# Mutating an antibody Fv against a cupin domain-containing protein

The target, a cupin domain-containing protein from Actinomycetes: MIGGHERVLRQTVMALTEGSTLGEHGHGGEATLLVWSGRIRLVAGADTWEGRNGDLLAVPATSHTVEALEDSAFLLTVAMA

The starting heavy chain (HC) and light chain (LC), each numbered sequentially: VH: EVQLVESGGGLVQPGGSLRLSCAASEFTFSKRHMSWVRQAPGKGLEWVSVIYVAGSTDYADSVKGRFTISRDNSKNTLYLQMNSLRAEDTGVYYCARRGKGKLDYWGQGTLVTVSS VL: DIQMTQSPSSLSASVGDRVTITCQASQDIKNYLNWYQQKPGKAPKLLIFDASNLHTGVPSRFSASGSGTDFTFTISSLQPEDIATYYCHQTDNEPWTFGQGTRLEIK

Computed backbone of the complex, before any changes:
Amino acid sequence: MIGGHERVLRQTVMALTEGSTLGEHGHGGEATLLVWSGRIRLVAGADTWEGRNGDLLAVPATSHTVEALEDSAFLLTVAMA
Amino acid sequence: EVQLVESGGGLVQPGGSLRLSCAASEFTFSKRHMSWVRQAPGKGLEWVSVIYVAGSTDYADSVKGRFTISRDNSKNTLYLQMNSLRAEDTGVYYCARRGKGKLDYWGQGTLVTVSS
Amino acid sequence: DIQMTQSPSSLSASVGDRVTITCQASQDIKNYLNWYQQKPGKAPKLLIFDASNLHTGVPSRFSASGSGTDFTFTISSLQPEDIATYYCHQTDNEPWTFGQGTRLEIK
Repeated sequence: MIGGHERVLRQTVMALTEGSTLGEHGHGGEATLLVWSGRIRLVAGADTWEGRNGDLLAVPATSHTVEALEDSAFLLTVAMA
Repeated sequence: EVQLVESGGGLVQPGGSLRLSCAASEFTFSKRHMSWVRQAPGKGLEWVSVIYVAGSTDYADSVKGRFTISRDNSKNTLYLQMNSLRAEDTGVYYCARRGKGKLDYWGQGTLVTVSS
Repeated sequence: DIQMTQSPSSLSASVGDRVTITCQASQDIKNYLNWYQQKPGKAPKLLIFDASNLHTGVPSRFSASGSGTDFTFTISSLQPEDIATYYCHQTDNEPWTFGQGTRLEIK
């Protein structure tokens, strides 16, 4: 009998109105954020990243905030451990 | 119509401080990112700082550590605290509203002169 | 920082002339470029956003095009009230940077 871990890929489509934020506690594992439309700013401590339509951002494993600089939609992909 | 009115400019000596204000009206101030842009006499436009709706901020390298942008949503007012002023900070300071990928409304500016 | 270079620095033209101003970015900024007009003694005013879209209330004699690194702003038939300095402004990456400006005069 072989037991093992399967990685579960989870994807969520998110929408934020301009000026809204989404906070996220770290879950461990790898995550990406694909900006479908709009413009977002990803903030983790002192580090920031910006993305617009079609940009793919690596999401830090630590606590982070997504700020919508415009009405935005994005795809969050998480590889669960 | 959107209105932005700057105040607080004046003559100050190098090393001094000033606090600029921008009174906003005719839009929901708390839901808009806001910027300061400056213009030295006879020169072009230079972005200075932004404050986002969520409260995070960013600055041009030339003013980082000396200038602080802030806002008071209850008073519909944007501020720029300017410390350790230098002669090269002389110019007209504009308050601007950030729209989608643009600065869509501007105030008329307030003059800051840094001179001995 | 992304540098924006405008050409020419200044020009004179007659009423009715077609006027063209160019703006070059130091890197690919896609279509994230705006054009502003600043009349003497006044604040800047947005004319064109996202490379080619006219802002509300802007006369149709103003137009613009371009993408990537090279952008063009055109006044199809110059009017006396168009005396101003014109700025391009990139919004692809912060800091959002302006061109040096183009001062337009009427002969």

All structures and changes in binding described here are computed predictions, not measurements.

## 1. What does HC K100→Q do?

HC K100, in CDR-H3, rests against target loop residue E70. With glutamine there, predicted affinity is higher, and this design becomes the parent.

HC Q100 hydrogen-bonds to target E18 and D71 and packs against both, as well as E70. Its amide can both donate and accept hydrogen bonds, which probably suits these loops better than lysine's charged tip.

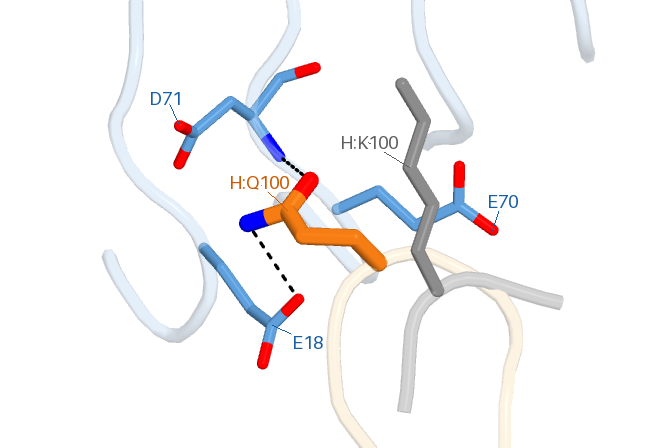
HC K100→Q near target E18, E70 and D71, with the old side chain gray, the new one orange and target residues blue. Each close-up shows one of several predicted models, with close polar atoms joined by dashes; the text follows the consensus of the predictions, so the two can differ.

## 2. How does HC H33→F/Y52→F/S56→H fare?

HC H33, in CDR-H1, touches target E18 and L69 and hydrogen-bonds to the L69 backbone. In CDR-H2, HC Y52 lies against target R41 and L69, while HC S56 hydrogen-bonds to R41. The combination is predicted to boost binding and is carried forward.

HC F33 covers target E18, G19 and L69, HC F52 keeps the tyrosine's contacts, and HC H56 leans on target R41 and V43. Several hydrogen bonds disappear, so better packing around the nonpolar L69 may outweigh them, though no single mutation can be credited.

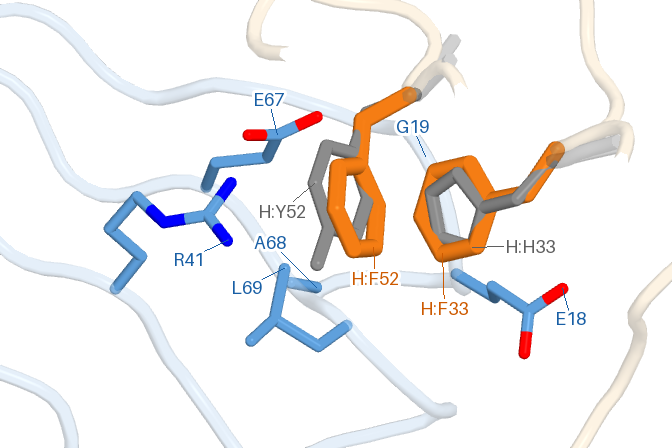
HC H33→F/Y52→F with target E18, G19, R41, E67, A68 and L69.

## 3. What comes of HC Q100→K/LC D92→Y?

HC Q100 holds target E18 and D71 through hydrogen bonds. LC D92, in CDR-L3, makes a salt bridge and a backbone hydrogen bond with target R52. The pair scores below the parent and is dropped.

HC K100 forms a salt bridge with target D71 but lacks the amide's hydrogen bonds. LC Y92 keeps the backbone bond and packs against target R52, while neighboring LC contacts rearrange. Losing the glutamine is a plausible cause, but this round cannot separate the two mutations.

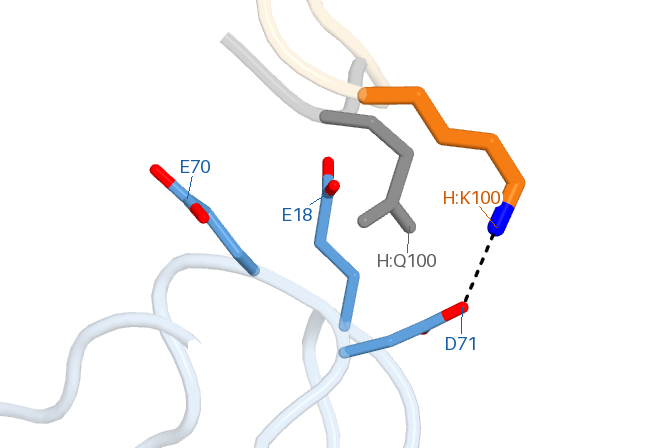
HC Q100→K beside target E18, E70 and D71.

## 4. How does the design respond to LC N93→Y?

LC N93, in CDR-L3, only grazes target R52. Tyrosine brings a predicted loss, so asparagine stays.

The ring makes just as little contact with target R52, and the contacts offer no explanation for the drop.

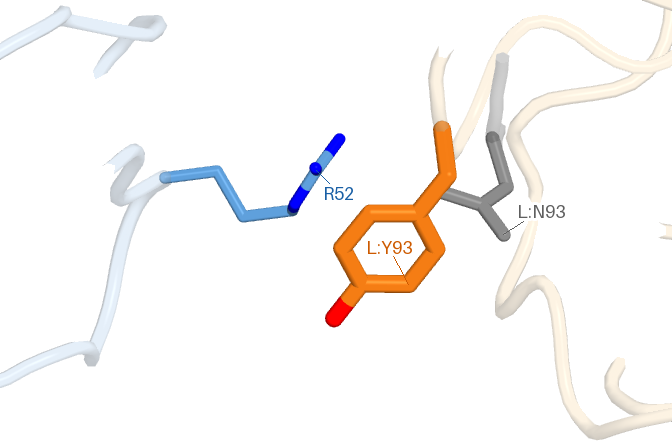
LC N93→Y near target R52.

## 5. What happens with HC F33→L/G99→H/LC Y32→W?

HC F33 covers target E18, G19 and L69, and HC G99 in CDR-H3 brushes E18. LC Y32, in CDR-L1, lies against target R52. This variant ranks worse, leaving the parent unchanged.

HC H99 gains a hydrogen bond to target E18, and LC W32 reaches target N53 as well as R52. However, HC L33 hardly meets the surface the ring covered, and HC A54 stops packing against target E67. The lost packing may cost more than the new contacts return.

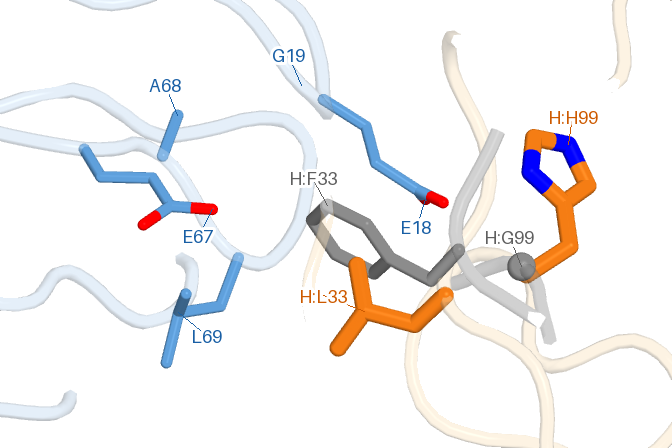
HC F33→L/G99→H with target E18, G19, E67, A68 and L69.

## 6. What does HC Q100→K do alone?

The parent's HC Q100 packs against and hydrogen-bonds to target E18 and D71. Lysine is predicted to diminish binding sharply and is not kept.

Only the backbone hydrogen bond to target E18 survives. Although these loops are acidic, a positive charge seems a poor substitute for a well-placed amide. The predicted loss was milder in round 3, which suggests that LC Y92 partly offset it there.

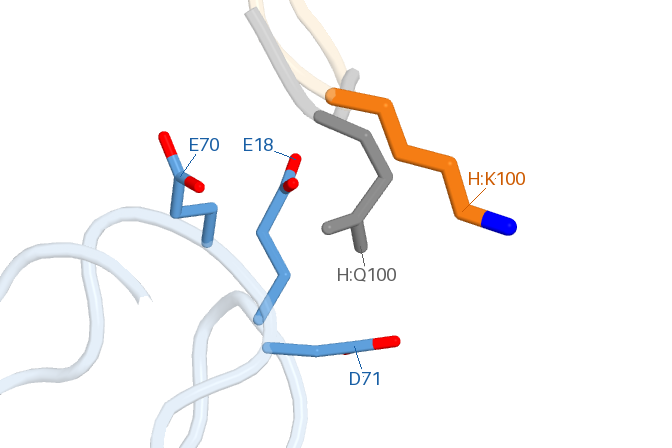
HC Q100→K among target E18, E70 and D71.

## 7. Where does HC K31→Q/H56→Y/Q100→N lead?

HC K31, in CDR-H1, skims target E18. HC H56 rests on target R41 and V43, and HC Q100 links target E18 and D71. The variant scores far below the parent and is set aside.

No reliable binding pose emerges, so its contacts are unknown. Asparagine is one carbon shorter than glutamine and might not span the two loops, but the other mutations could also be responsible.

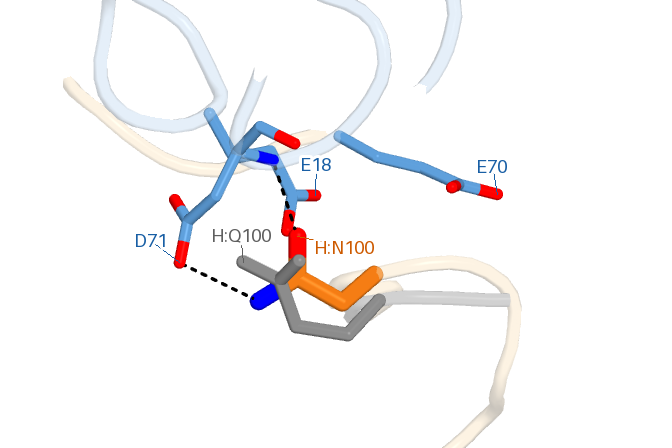
HC Q100→N with target E18, E70 and D71.

## 8. What is the effect of HC F33→L/V53→I?

HC F33 spreads over target E18, G19 and L69, and HC V53 in CDR-H2 also sits against G19. Predicted affinity is much lower, and the parent stands.

HC L33 retains only target L69, while HC I53 still meets G19. The pose shifts, bringing new contacts that include a salt bridge from HC R32 to target E18. As in round 5, leucine covers less than the flat ring did, a likely contributor, although isoleucine's extra bulk may also matter.

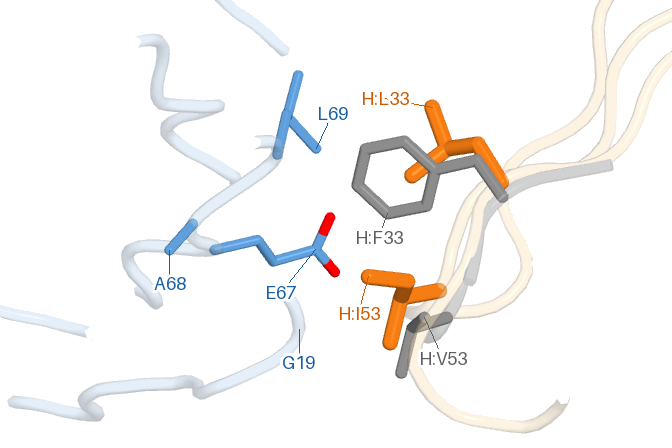
HC F33→L/V53→I near target G19, E67, A68 and L69, with the old binder laid onto the new pose.

## 9. How does HC F33→M/A54→L/Q100→L turn out?

HC F33 lies on target E18, G19 and L69. HC A54, in CDR-H2, nestles against target E67 and hydrogen-bonds to it through the backbone, while HC Q100 engages target E18 and D71. The result is a large predicted loss, and all three mutations are discarded.

The complex cannot be modelled with confidence. Leucine cannot reproduce glutamine's side-chain hydrogen bonds, methionine lacks a ring, and a larger HC residue 54 could crowd target E67. Any of these might contribute.

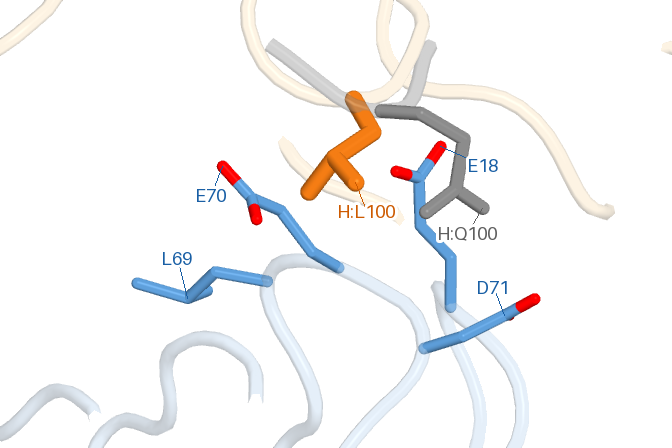
HC Q100→L near target E18, L69, E70 and D71, with the variant laid onto the parent's pose.

## 10. What follows from HC G99→R/G101→R?

These CDR-H3 glycines flank HC Q100, with HC G99 lightly touching target E18 and HC G101 lightly touching target E70. The double mutant ranks better and becomes the parent.

HC R101 packs against target E70 and forms a salt bridge with it, despite coming close to the positively charged target R39 and R52. HC R99 still only brushes target E18. On the LC, N93 gains a hydrogen bond to target R52, and Y32 loses its packing there. The salt bridge is the likeliest reason for the predicted gain, though neither arginine is tested alone.

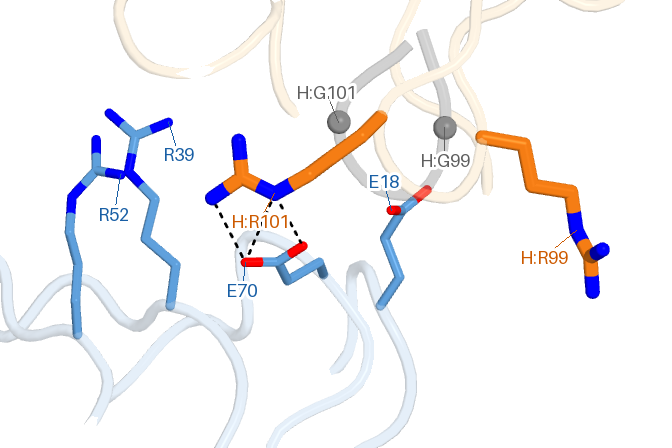
HC G99→R/G101→R with target E18, R39, R52 and E70.

## 11. How does HC F33→Y/F52→V compare?

Both phenylalanines contact target L69, with HC F33 also on target E18 and G19, and HC F52 on target R41. The variant ranks far worse and goes no further.

It yields no trustworthy pose. Valine probably cannot fill the ring's space between target R41 and L69, and tyrosine's hydroxyl may fit poorly at HC position 33. Their separate effects are unknown.

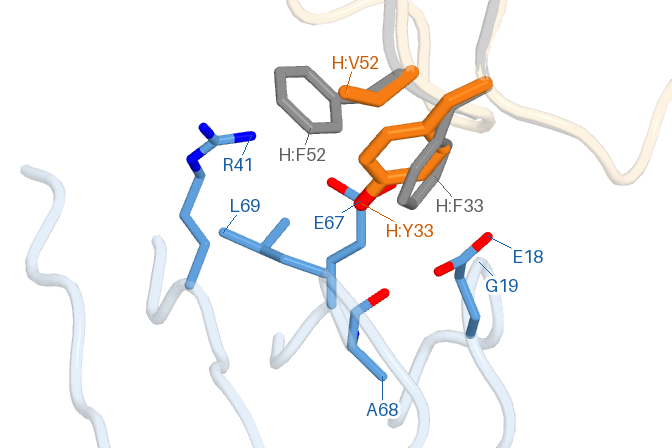
HC F33→Y/F52→V near target E18, G19, R41, E67, A68 and L69, with the variant laid onto the parent's pose.

## 12. What about HC F52→D/LC D92→N?

HC F52 packs against target R41 and L69, and LC D92 holds target R52 by a salt bridge and a backbone hydrogen bond. Together, the mutations are predicted to diminish binding greatly, so neither is retained.

Again the pose is too uncertain to read. Aspartate could in principle pair with target R41, but it would replace a ring with a charge beside the nonpolar L69. LC N92 also removes a charged partner for target R52, so the cause remains open.

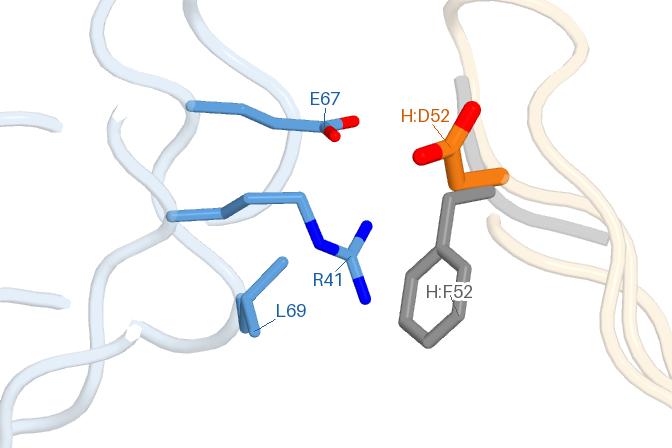
HC F52→D near target R41, E67 and L69, with the variant laid onto the parent's pose.

## 13. What does LC Y32→Q bring?

In this parent, LC Y32 has no consistent contact with the target. Predicted affinity is essentially unchanged with glutamine, and the parent stays.

LC Q32 hydrogen-bonds to target R39, which also gains a salt bridge with LC D92 and packing from HC R101. These exposed polar groups may simply be trading water for one another, with little net benefit.

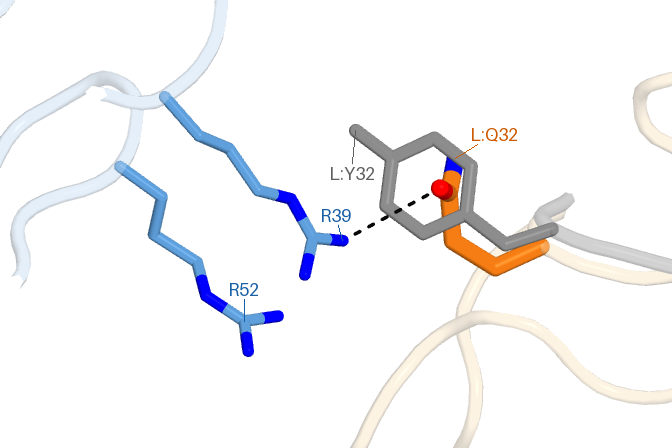
LC Y32→Q with target R39 and R52.

## 14. How does HC F33→V fare?

HC F33 covers target E18, G19 and L69. Valine scores far below it, so the phenylalanine remains.

HC V33 loses all three contacts and merely grazes target E67, while HC Q100 loses a hydrogen bond to target D71. This single mutation suggests that being nonpolar is not enough here: the side chain needs the ring's reach and shape, which may also steady nearby contacts.

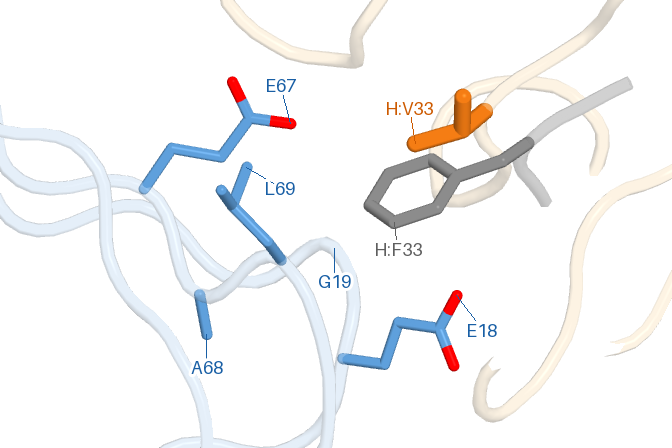
HC F33→V with target E18, G19, E67, A68 and L69.

## 15. What happens with LC Y32→F/D92→Y?

LC Y32 makes no lasting target contact, while LC D92 has its salt bridge and backbone hydrogen bond with target R52. The pair gives a predicted gain and is kept.

LC Y92 preserves the backbone bond and trades the salt bridge for packing against target R52, which LC F32 only brushes. Two like-charge approaches also vanish: HC R101 with target R39, and LC K30 with target R52. An aromatic ring can lie favorably along an arginine, which would fit the hint from rounds 3 and 6, but LC F32 may share the credit.

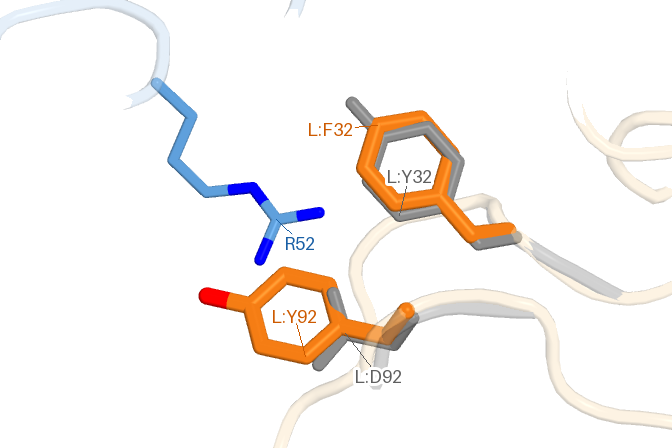
LC Y32→F/D92→Y beside target R52.

## Which design comes out best?

The design from round 15 ranks far better than the start and has a confidently predicted interface. It carries HC H33→F/Y52→F/S56→H/G99→R/K100→Q/G101→R and LC Y32→F/D92→Y.

Its sequence: VH: EVQLVESGGGLVQPGGSLRLSCAASEFTFSKRFMSWVRQAPGKGLEWVSVIFVAGHTDYADSVKGRFTISRDNSKNTLYLQMNSLRAEDTGVYYCARRRQRKLDYWGQGTLVTVSS VL: DIQMTQSPSSLSASVGDRVTITCQASQDIKNFLNWYQQKPGKAPKLLIFDASNLHTGVPSRFSASGSGTDFTFTISSLQPEDIATYYCHQTYNEPWTFGQGTRLEIK

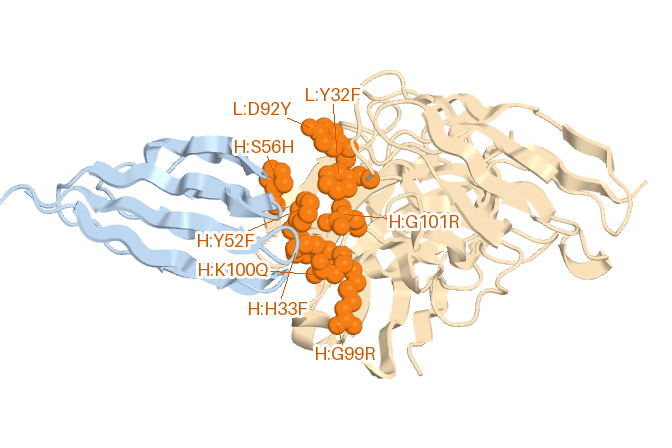
The whole final complex, with the target pale blue, the binder pale orange and side chains that differ from the start as orange spheres.

## What does this target want from a binder?

The predictions favor two phenylalanines around target L69: HC F33, which extends over target E18 and G19, and HC F52, which extends to target R41. Nearby, HC H56 packs against R41, and the small HC V53 and A54 make backbone hydrogen bonds to target E67.

At the acidic loops, they favor glutamine at HC 100 for hydrogen bonds to target E18 and D71, and arginine at HC 101 for a salt bridge with target E70. On the basic side, the favored design sets LC Y92 and N93 against target R52 and pairs LC E94 with target R39.

The clearest things to avoid, each tested alone, are valine at HC 33, lysine at HC 100 and, less strongly, tyrosine at LC 93. Every other replacement of HC F33, F52 or Q100 also comes with a predicted loss, though only alongside other mutations. Extra polar contacts around target R39 bring no predicted benefit in round 13, so the predictions put preserving the two rings and the glutamine first.